The starting design is a 90-residue minibinder that meets its target with two pieces: the third helix, and a short strand near the C-terminus with the loop that follows it. The target is a pentapeptide repeat-containing protein from Vibrio, and the sequence shown may be one domain of it. Proteins of this family typically coil into a regular, four-sided β-helix. The structures and binding outcomes described here all come from computational prediction; none has been measured in a laboratory.

Target sequence: MTDLKNNEQYFDVSFEKIATPEQQYTDVEFEDCQFSDCDFSSVKFHRCKFTNCTFERCNLSLVDFANSKLFELKFQDSKLVGVDWTKATWPVYHSDFELSFKRCILNDSSFFGLTLNELVFDECKLHDVDFREGNFARSTMTYSDFSHSLVSA
Starting design: GRRLDITAYVRATDADELKGHLRDLIRRVREEAPDLSADDLAYMESLLAQAEAAGDDLAGVVEVYRALLKFLKSRFGVKNVGLQVPAPPN

Predicted starting complex, target first:
Amino acid sequence: MTDLKNNEQYFDVSFEKIATPEQQYTDVEFEDCQFSDCDFSSVKFHRCKFTNCTFERCNLSLVDFANSKLFELKFQDSKLVGVDWTKATWPVYHSDFELSFKRCILNDSSFFGLTLNELVFDECKLHDVDFREGNFARSTMTYSDFSHSLVSA
Amino acid sequence: GRRLDITAYVRATDADELKGHLRDLIRRVREEAPDLSADDLAYMESLLAQAEAAGDDLAGVVEVYRALLKFLKSRFGVKNVGLQVPAPPN
């Protein structure tokens, strides 16, 4: 079992059953990593970078991605309740973030004001999610429930 | 494809340490992998040569090590490998 440390780069690592709710991680880079059965609820990933990572059966509710960069992430069977995606850094020169969610719960989350094209939601719950003032061109939602979510006209 | 059952989660703090792990992993593959071809061996030897040529450049050796991991995953179905290194300065 691999312990997560600040100021490290992780390549091709599988993290299983890491339970560190409310922990803070800073200046960590993850590339080609898999997270399975982890409890990261209320974790702060500050100034981190995730590229081509998969989260399966994870609790990421209230996770804080302040100043973190997120690329090519797949979330499966995971909880992402109350996540404010606007706290992450979304570089304007990059348009291909490739975020997908399958069988996830994203209730009470915010994508306010973001341009995130080609998002994928499949079999998700998206109650009370804020999509206002954003651009989500060519995004897909299948078998998903987004009751009471806010959208712009 | 054929599968190779190797577990190698490696942590290295400098180029020399990572080169040592690279040599060890290549040695294990040569000893344990089924159906190694001449092309497989030549490729792994080329990776080893590239790592040696990188000198003290940890980032350079990391790229070579990652190329080896990619090769093992695609060629032999290896799954339980990974690399951890310190973040660059600044």

The binder's strand lines up with a target strand through backbone hydrogen bonds: L83 pairs with the target's F11, V85 with Q9, and A87, just past the strand, with N7. Between them, Q84 hydrogen-bonds to the target's E8 and Y10. On the binder's helix 3, V62 rests against F11, L69 lies against D12, R66 forms salt bridges with E31 and D32, and K73 forms one with D12. In a loop near the binder's N-terminus, R11 pairs with E8, though it also sits near the like-charged K5.

The target surface is therefore mixed: a greasy, aromatic patch (Y10, F11) ringed by acids (E8, D12, D27, E29, E31, D32). Each variant below is built on the running best and compared with it.

## Positions 66, 84 and 87

Would the variant with R to G at position 66, Q to P at position 84 and A to L at position 87 bind the target weaker than the running best, or stronger?

Prediction: Weaker, most likely, and by a wide margin.

The starting design remains the running best. Before the change, R66 holds E31 and D32, Q84 hydrogen-bonds to E8 and Y10, and A87 pairs with N7 through its backbone. The model can't place the variant reliably, so there are no new contacts to read. Glycine has no side chain with which to reach the acids, which probably hurts, but three mutations arrive together and the blame can't be divided.

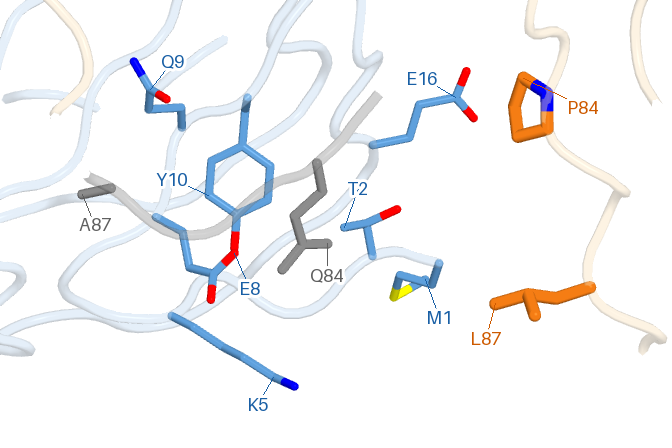
Q to P at position 84 and A to L at position 87, modelled onto the earlier design's pose, with the old side chains in gray, the new ones in orange and target residues including K5, E8, Q9 and Y10 in blue. In every panel, a dashed line is a polar contact in that particular model; the text goes by what most predictions agree on, which may be fewer bonds.

## Position 81

Describe the change in predicted affinity resulting from V to I at position 81.

Prediction: Predicted affinity holds steady.

The running best is unchanged. Position 81 is in the loop leading into the binder's strand, where valine only grazes the target's D12. Isoleucine does the same. The two side chains are both nonpolar and close in size, which likely explains why so little happens.

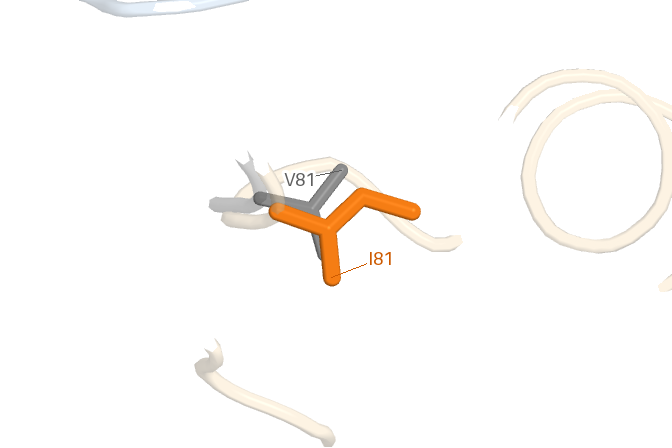
V to I at position 81, with no target residue close enough to be drawn.

## Position 66

R to E at position 66: keep or toss, binding-wise?

Prediction: Toss; binding worsens by a large amount.

The running best stays as it was. R66, on helix 3, lies against F11 and E31 and forms salt bridges with E31 and D32. With glutamate there, the model finds no dependable placement for the binder. This mutation is tested alone, so the result belongs to it. The likely reason is charge: a negative side chain now faces two negative target residues.

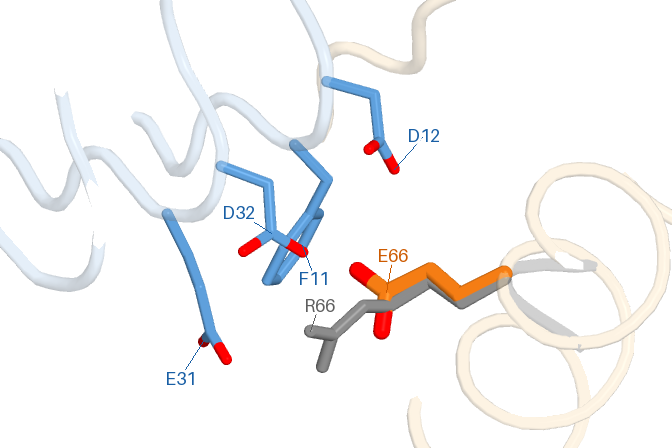
R to E at position 66, modelled onto the earlier design's pose, near the target's F11, D12, E31 and D32.

## Positions 9, 86 and 87

Does combining Y to F at position 9, P to L at position 86 and A to S at position 87 render the binder less effective at binding the target?

Prediction: Yes, much less effective.

None of the three is carried forward. In the running best, Y9 lightly touches D12 and S14, P86 sits at the edge of N7, E8 and Q9, and A87 pairs with N7 through its backbone. The variant has no trustworthy pose to compare. These look like modest swaps, and the old contacts don't explain so large a drop or show which mutation drives it.

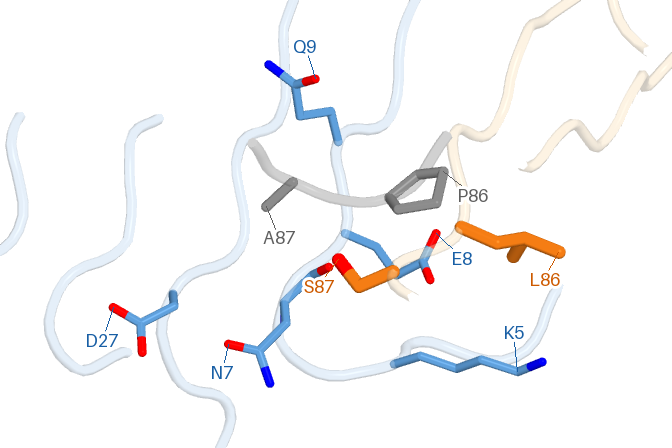
P to L at position 86 and A to S at position 87, modelled onto the earlier design's pose, near the target's N7, E8, Q9 and D27.

## Positions 58 and 78

Describe how the variant with L to F at position 58 and V to A at position 78 binds the target compared with the running best.

Prediction: It binds just as the running best does.

The running best is kept. Neither position, one on helix 3 and one in the loop after it, has a steady target contact before or after. Some contacts do appear elsewhere: Y9 against V13, a salt bridge from K70 to D32, and a hydrogen bond from K73 to the backbone of D12. They bring no predicted gain, a reminder that a longer contact list isn't automatically a better binder.

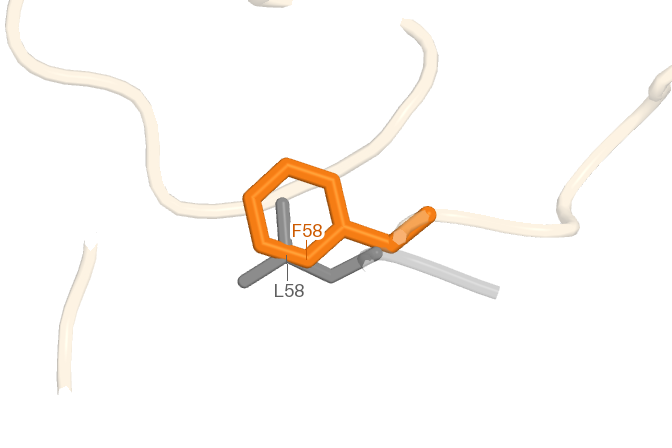
L to F at position 58, with no target residue close enough to be drawn.

## Position 84

Does Q to I at position 84 disrupt the binder's association with the target?

Prediction: No, association is promoted.

This mutation is carried forward. Q84 sits mid-strand, hydrogen-bonding to E8 and Y10 while lying against both. I84 gives up those hydrogen bonds but still rests on the same two residues. Since it is the only change, the gain is its own. A plausible reading is that a greasy side chain suits the aromatic face of Y10 better than a polar one.

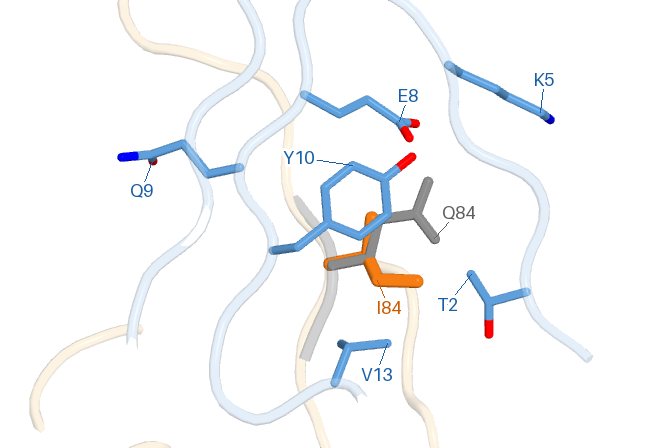
Q to I at position 84, near the target's E8, Q9 and Y10.

## Positions 9 and 87

Would the variant with Y to E at position 9 and A to R at position 87 bind the target weaker than the running best, or stronger?

Prediction: Stronger, most likely.

Both mutations are carried forward. In the N-terminal loop, Y9 had rested on M1 and V13; E9 instead hydrogen-bonds to T2. At position 87, the backbone pairing with N7 survives, and the new arginine reaches D27 and E29 with salt bridges. I84 loses its contact with E8 along the way. A positive side chain beside two acids is the likelier source of the gain, but the pair was never separated.

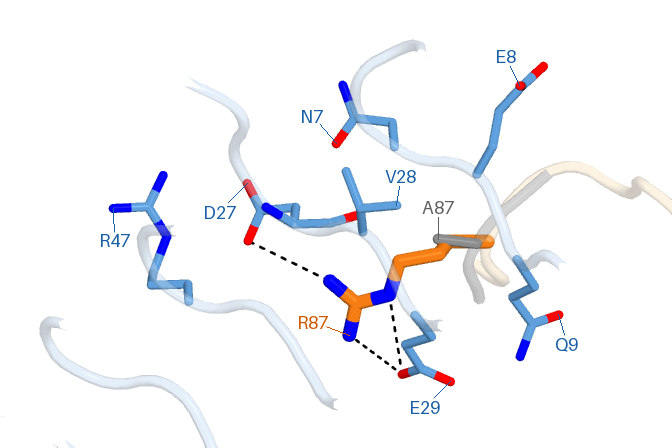
A to R at position 87, near the target's N7, E8, D27 and E29.

## Positions 83, 84 and 88

Describe the change in predicted affinity resulting from L to M at position 83, I to F at position 84 and P to N at position 88.

Prediction: Predicted affinity falls sharply.

The running best holds. Before, L83 pairs with F11 through its backbone and covers it with its side chain, I84 rests on Y10, and P88 just brushes Q9. The variant again lacks a reliable pose. Phenylalanine is bulkier than isoleucine and may not fit at position 84, but with three mutations at once that is only a guess.

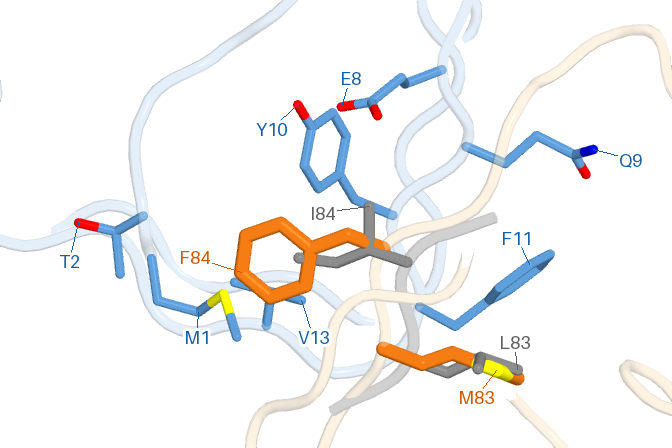
L to M at position 83 and I to F at position 84, near the target's E8, Q9, Y10 and F11.

## Positions 84 and 88

I to N at position 84 with P to N at position 88: keep or toss, binding-wise?

Prediction: Toss; binding worsens.

The running best is unchanged. N84 still lies against Y10 and gains a hydrogen bond to E8, while N88 loses the faint touch P88 had on Q9. The extra hydrogen bond doesn't rescue the variant. That fits the earlier gain from replacing glutamine with isoleucine: this spot seems to prefer a nonpolar side chain, although N88 may share the blame.

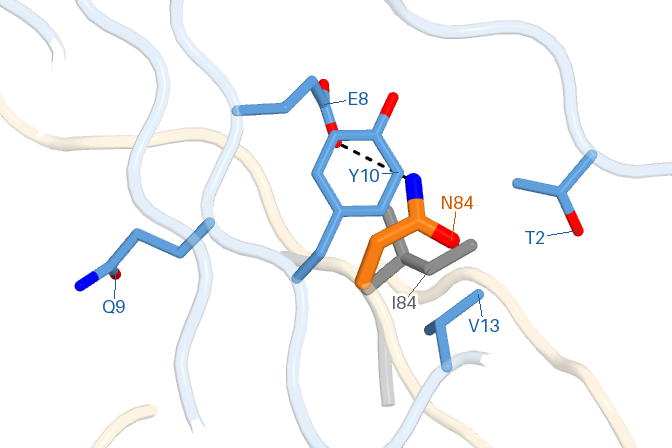
I to N at position 84, near the target's E8, Q9 and Y10.

## Positions 9, 69 and 86

Does combining E to D at position 9, L to K at position 69 and P to I at position 86 render the binder less effective at binding the target?

Prediction: Yes, much less effective.

Nothing is carried forward. D9 keeps the hydrogen bond to T2 but no longer lies against it, and I86 now rests on E8. On helix 3, K69 trades L69's contact with D12 for a salt bridge, while K73 loses its own salt bridge to that same residue. Two lysines competing for one acid may gain little, but the trial can't isolate that effect.

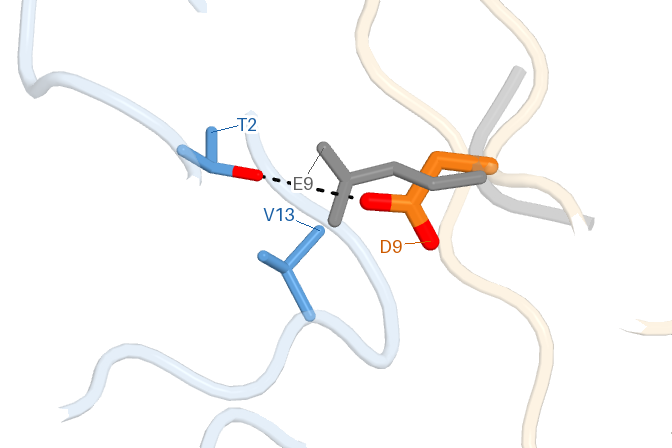
E to D at position 9, near the target's T2 and V13.

## Positions 9, 69 and 85

Describe how the variant with E to I at position 9, L to Y at position 69 and V to L at position 85 binds the target compared with the running best.

Prediction: It binds more weakly than the running best.

The running best stays. I9 can't replace E9's hydrogen bond to T2 and only skims that residue. Y69 still lies against D12. L85 keeps the backbone pairing with Q9, but its side chain shifts from Q9 to F11. Elsewhere, R66 gains a salt bridge with D12 as K73 loses one. Losing the polar contact at position 9 may contribute; the three effects remain tangled.

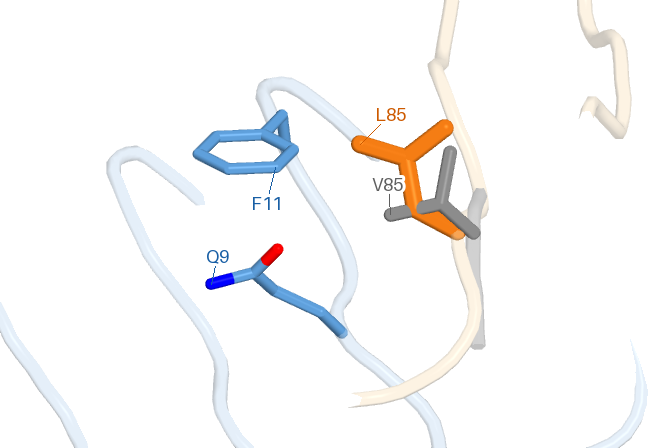
V to L at position 85, near the target's Q9 and F11.

## Positions 9 and 85

Does pairing E to D at position 9 with V to D at position 85 disrupt the binder's association with the target?

Prediction: Yes, association is disrupted.

Neither mutation is kept. D9 still hydrogen-bonds to T2 and now leans on V13. D85 keeps its backbone pairing with Q9 and adds another hydrogen bond to it. The losses lie elsewhere: V62 leaves F11, R66 drops its salt bridge with D32, and R87's backbone shifts from N7 to Q9. P88 and P89 pick up small contacts with N7 and Q9. An added negative charge near an acidic surface is a plausible cause, not a proven one.

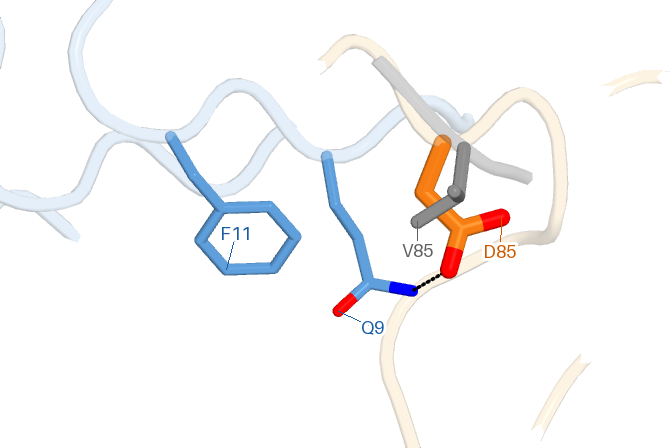
V to D at position 85, near the target's Q9 and F11.

## Positions 11, 73 and 81

Would the variant with R to K at position 11, K to R at position 73 and V to N at position 81 bind the target weaker than the running best, or stronger?

Prediction: Weaker, most likely.

The running best is retained. K11 keeps the salt bridge with E8 and the awkward closeness to K5. R73 keeps its salt bridge with D12 but no longer rests against it, and N81 grazes D12 as V81 did. Nearby, N80 gains a hydrogen bond to S14. Charge is preserved at positions 11 and 73, and the contacts don't clearly explain the loss.

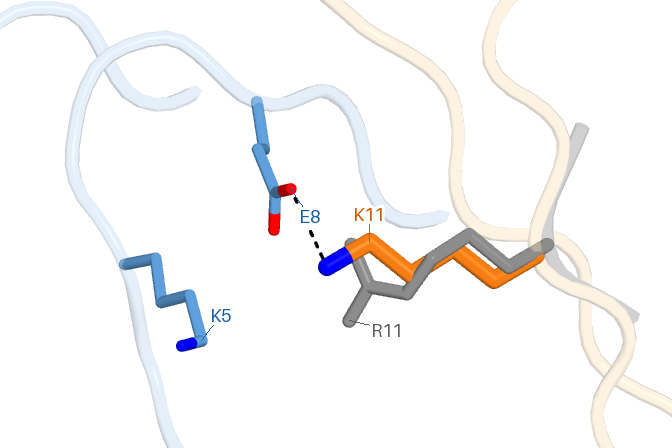
R to K at position 11, near the target's K5 and E8.

## Position 88

Describe the change in predicted affinity resulting from P to M at position 88.

Prediction: Predicted affinity holds steady.

The running best is unchanged. P88, in the loop after the strand, only skims Q9. M88 makes a hydrogen bond to Q9 through its backbone, which proline, lacking a backbone N–H, is less equipped to do. Meanwhile V85 loses its side-chain contact with Q9, so one gain and one loss may roughly cancel.

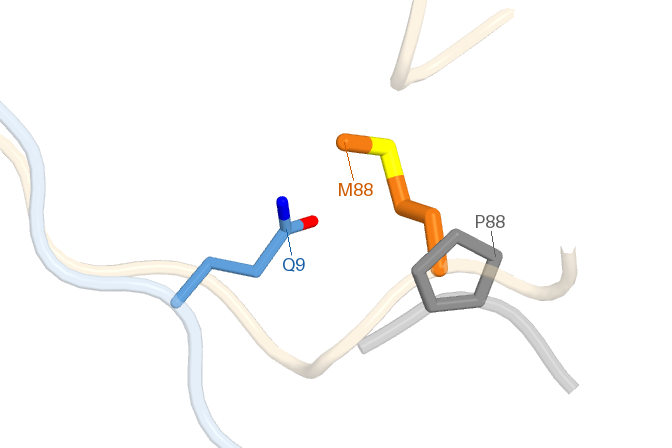
P to M at position 88, near the target's Q9.

## Position 10

V to P at position 10: keep or toss, binding-wise?

Prediction: Either. Binding is unaffected.

The running best stays as it is. Position 10 lies between E9 and R11 in the N-terminal loop, but its own side chain has no steady target contact, as valine or as proline. With nothing gained or lost at the interface, a neutral result is unsurprising.

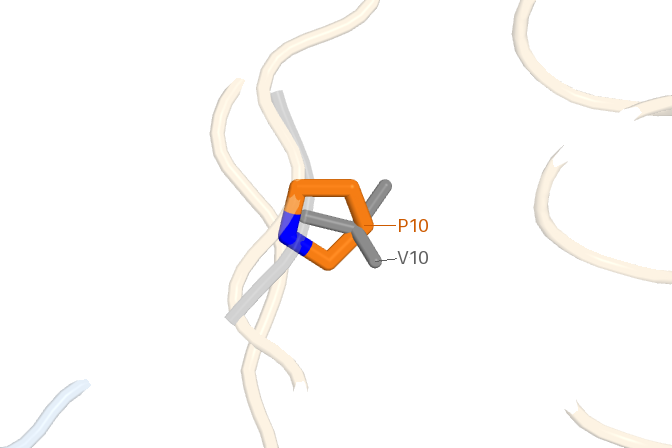
V to P at position 10, with no target residue close enough to be drawn.

## Positions 11, 82 and 87

Does combining R to K at position 11, G to K at position 82 and R to K at position 87 render the binder less effective at binding the target?

Prediction: Yes, less effective.

None of these is carried forward. K11 and K87 keep the contacts of the arginines they replace, including salt bridges with E8, D27 and E29. K82 newly hydrogen-bonds to T2 and touches V13, while E9 loses its hydrogen bond to T2 and K73 its contact with D12. P86 gains a backbone hydrogen bond to Q9. K82 may simply displace E9 from T2, though the contacts alone don't settle the matter.

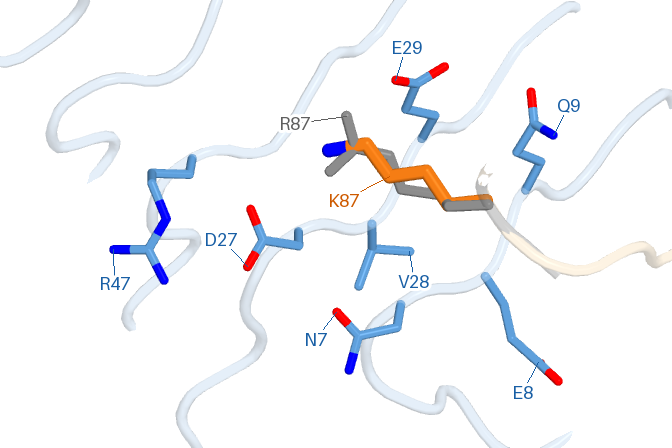
R to K at position 87, near the target's N7, E8, D27 and E29.

## Positions 10, 81 and 88

Describe how the variant with V to P at position 10, V to I at position 81 and P to M at position 88 binds the target compared with the running best.

Prediction: It binds more tightly than the running best.

All three mutations are carried forward. The new side chains add little themselves: P10 has no steady contact, while I81 and M88 only graze D12 and Q9. The gains belong to neighbors. E9 now touches V13 and hydrogen-bonds to the backbone of S14, and R11 hydrogen-bonds to the backbone of D3. V85 loses its side-chain contact with Q9. Each mutation looked neutral alone, V to I on the earlier starting design, so the benefit seems to come from the combination, for reasons the contacts only partly show.

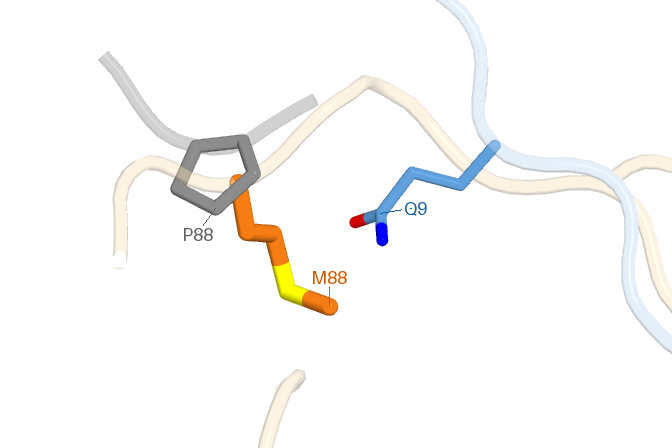
P to M at position 88, near the target's Q9.

## The overall best

That last variant is the overall best, with a large predicted improvement over the starting design. It carries E9, P10, I81, I84, R87 and M88.

Final design: GRRLDITAEPRATDADELKGHLRDLIRRVREEAPDLSADDLAYMESLLAQAEAAGDDLAGVVEVYRALLKFLKSRFGVKNIGLIVPRMPN

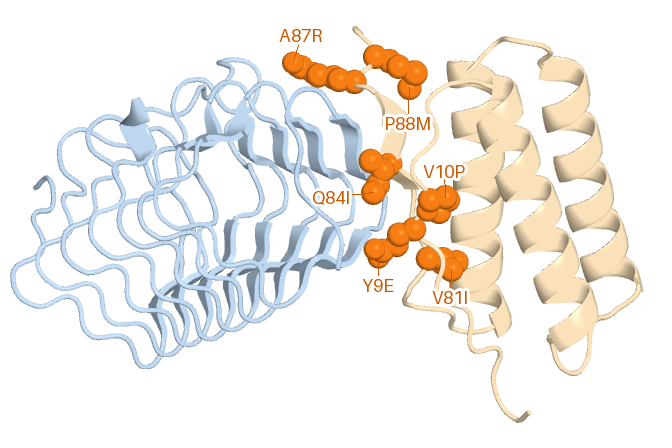
The whole final complex, with the target in pale blue, the binder in pale orange, and the side chains that differ from the start as orange spheres.

## What this target wants from a binder

The predictions favor a strand that pairs with the target's own, through the backbones of positions 83, 85 and 87. Position 84, between them, wants a medium-sized nonpolar side chain against Y10. Isoleucine beats glutamine there in a clean comparison, while proline, phenylalanine and asparagine appear only in weaker combinations. L83 and V85 are best left alone, since every set that altered them fared worse.

Around that strand, the target's acids call for positive charge. R66 faces E31 and D32, and reversing its charge is the clearest mistake to avoid. R87 reaches D27 and E29, R11 meets E8, and K73 meets D12. Swapping lysine and arginine at positions 11, 73 and 87 keeps the salt bridges, but occurs only in weaker sets, so the existing choices are the safer ones.

V62 against F11 and L69 against D12 complete the helix's contribution; both replacements tried at position 69 came in weaker sets. At position 9, glutamate is favored for its polar contacts with T2 and S14, with aspartate and isoleucine both found in weaker company. Positions 10, 81 and 88 tolerate the proline, isoleucine and methionine tried there, and seem to help only together. Above all, the predictions advise against adding negative charge where the target is already acidic, and against judging a mutation by its number of contacts alone.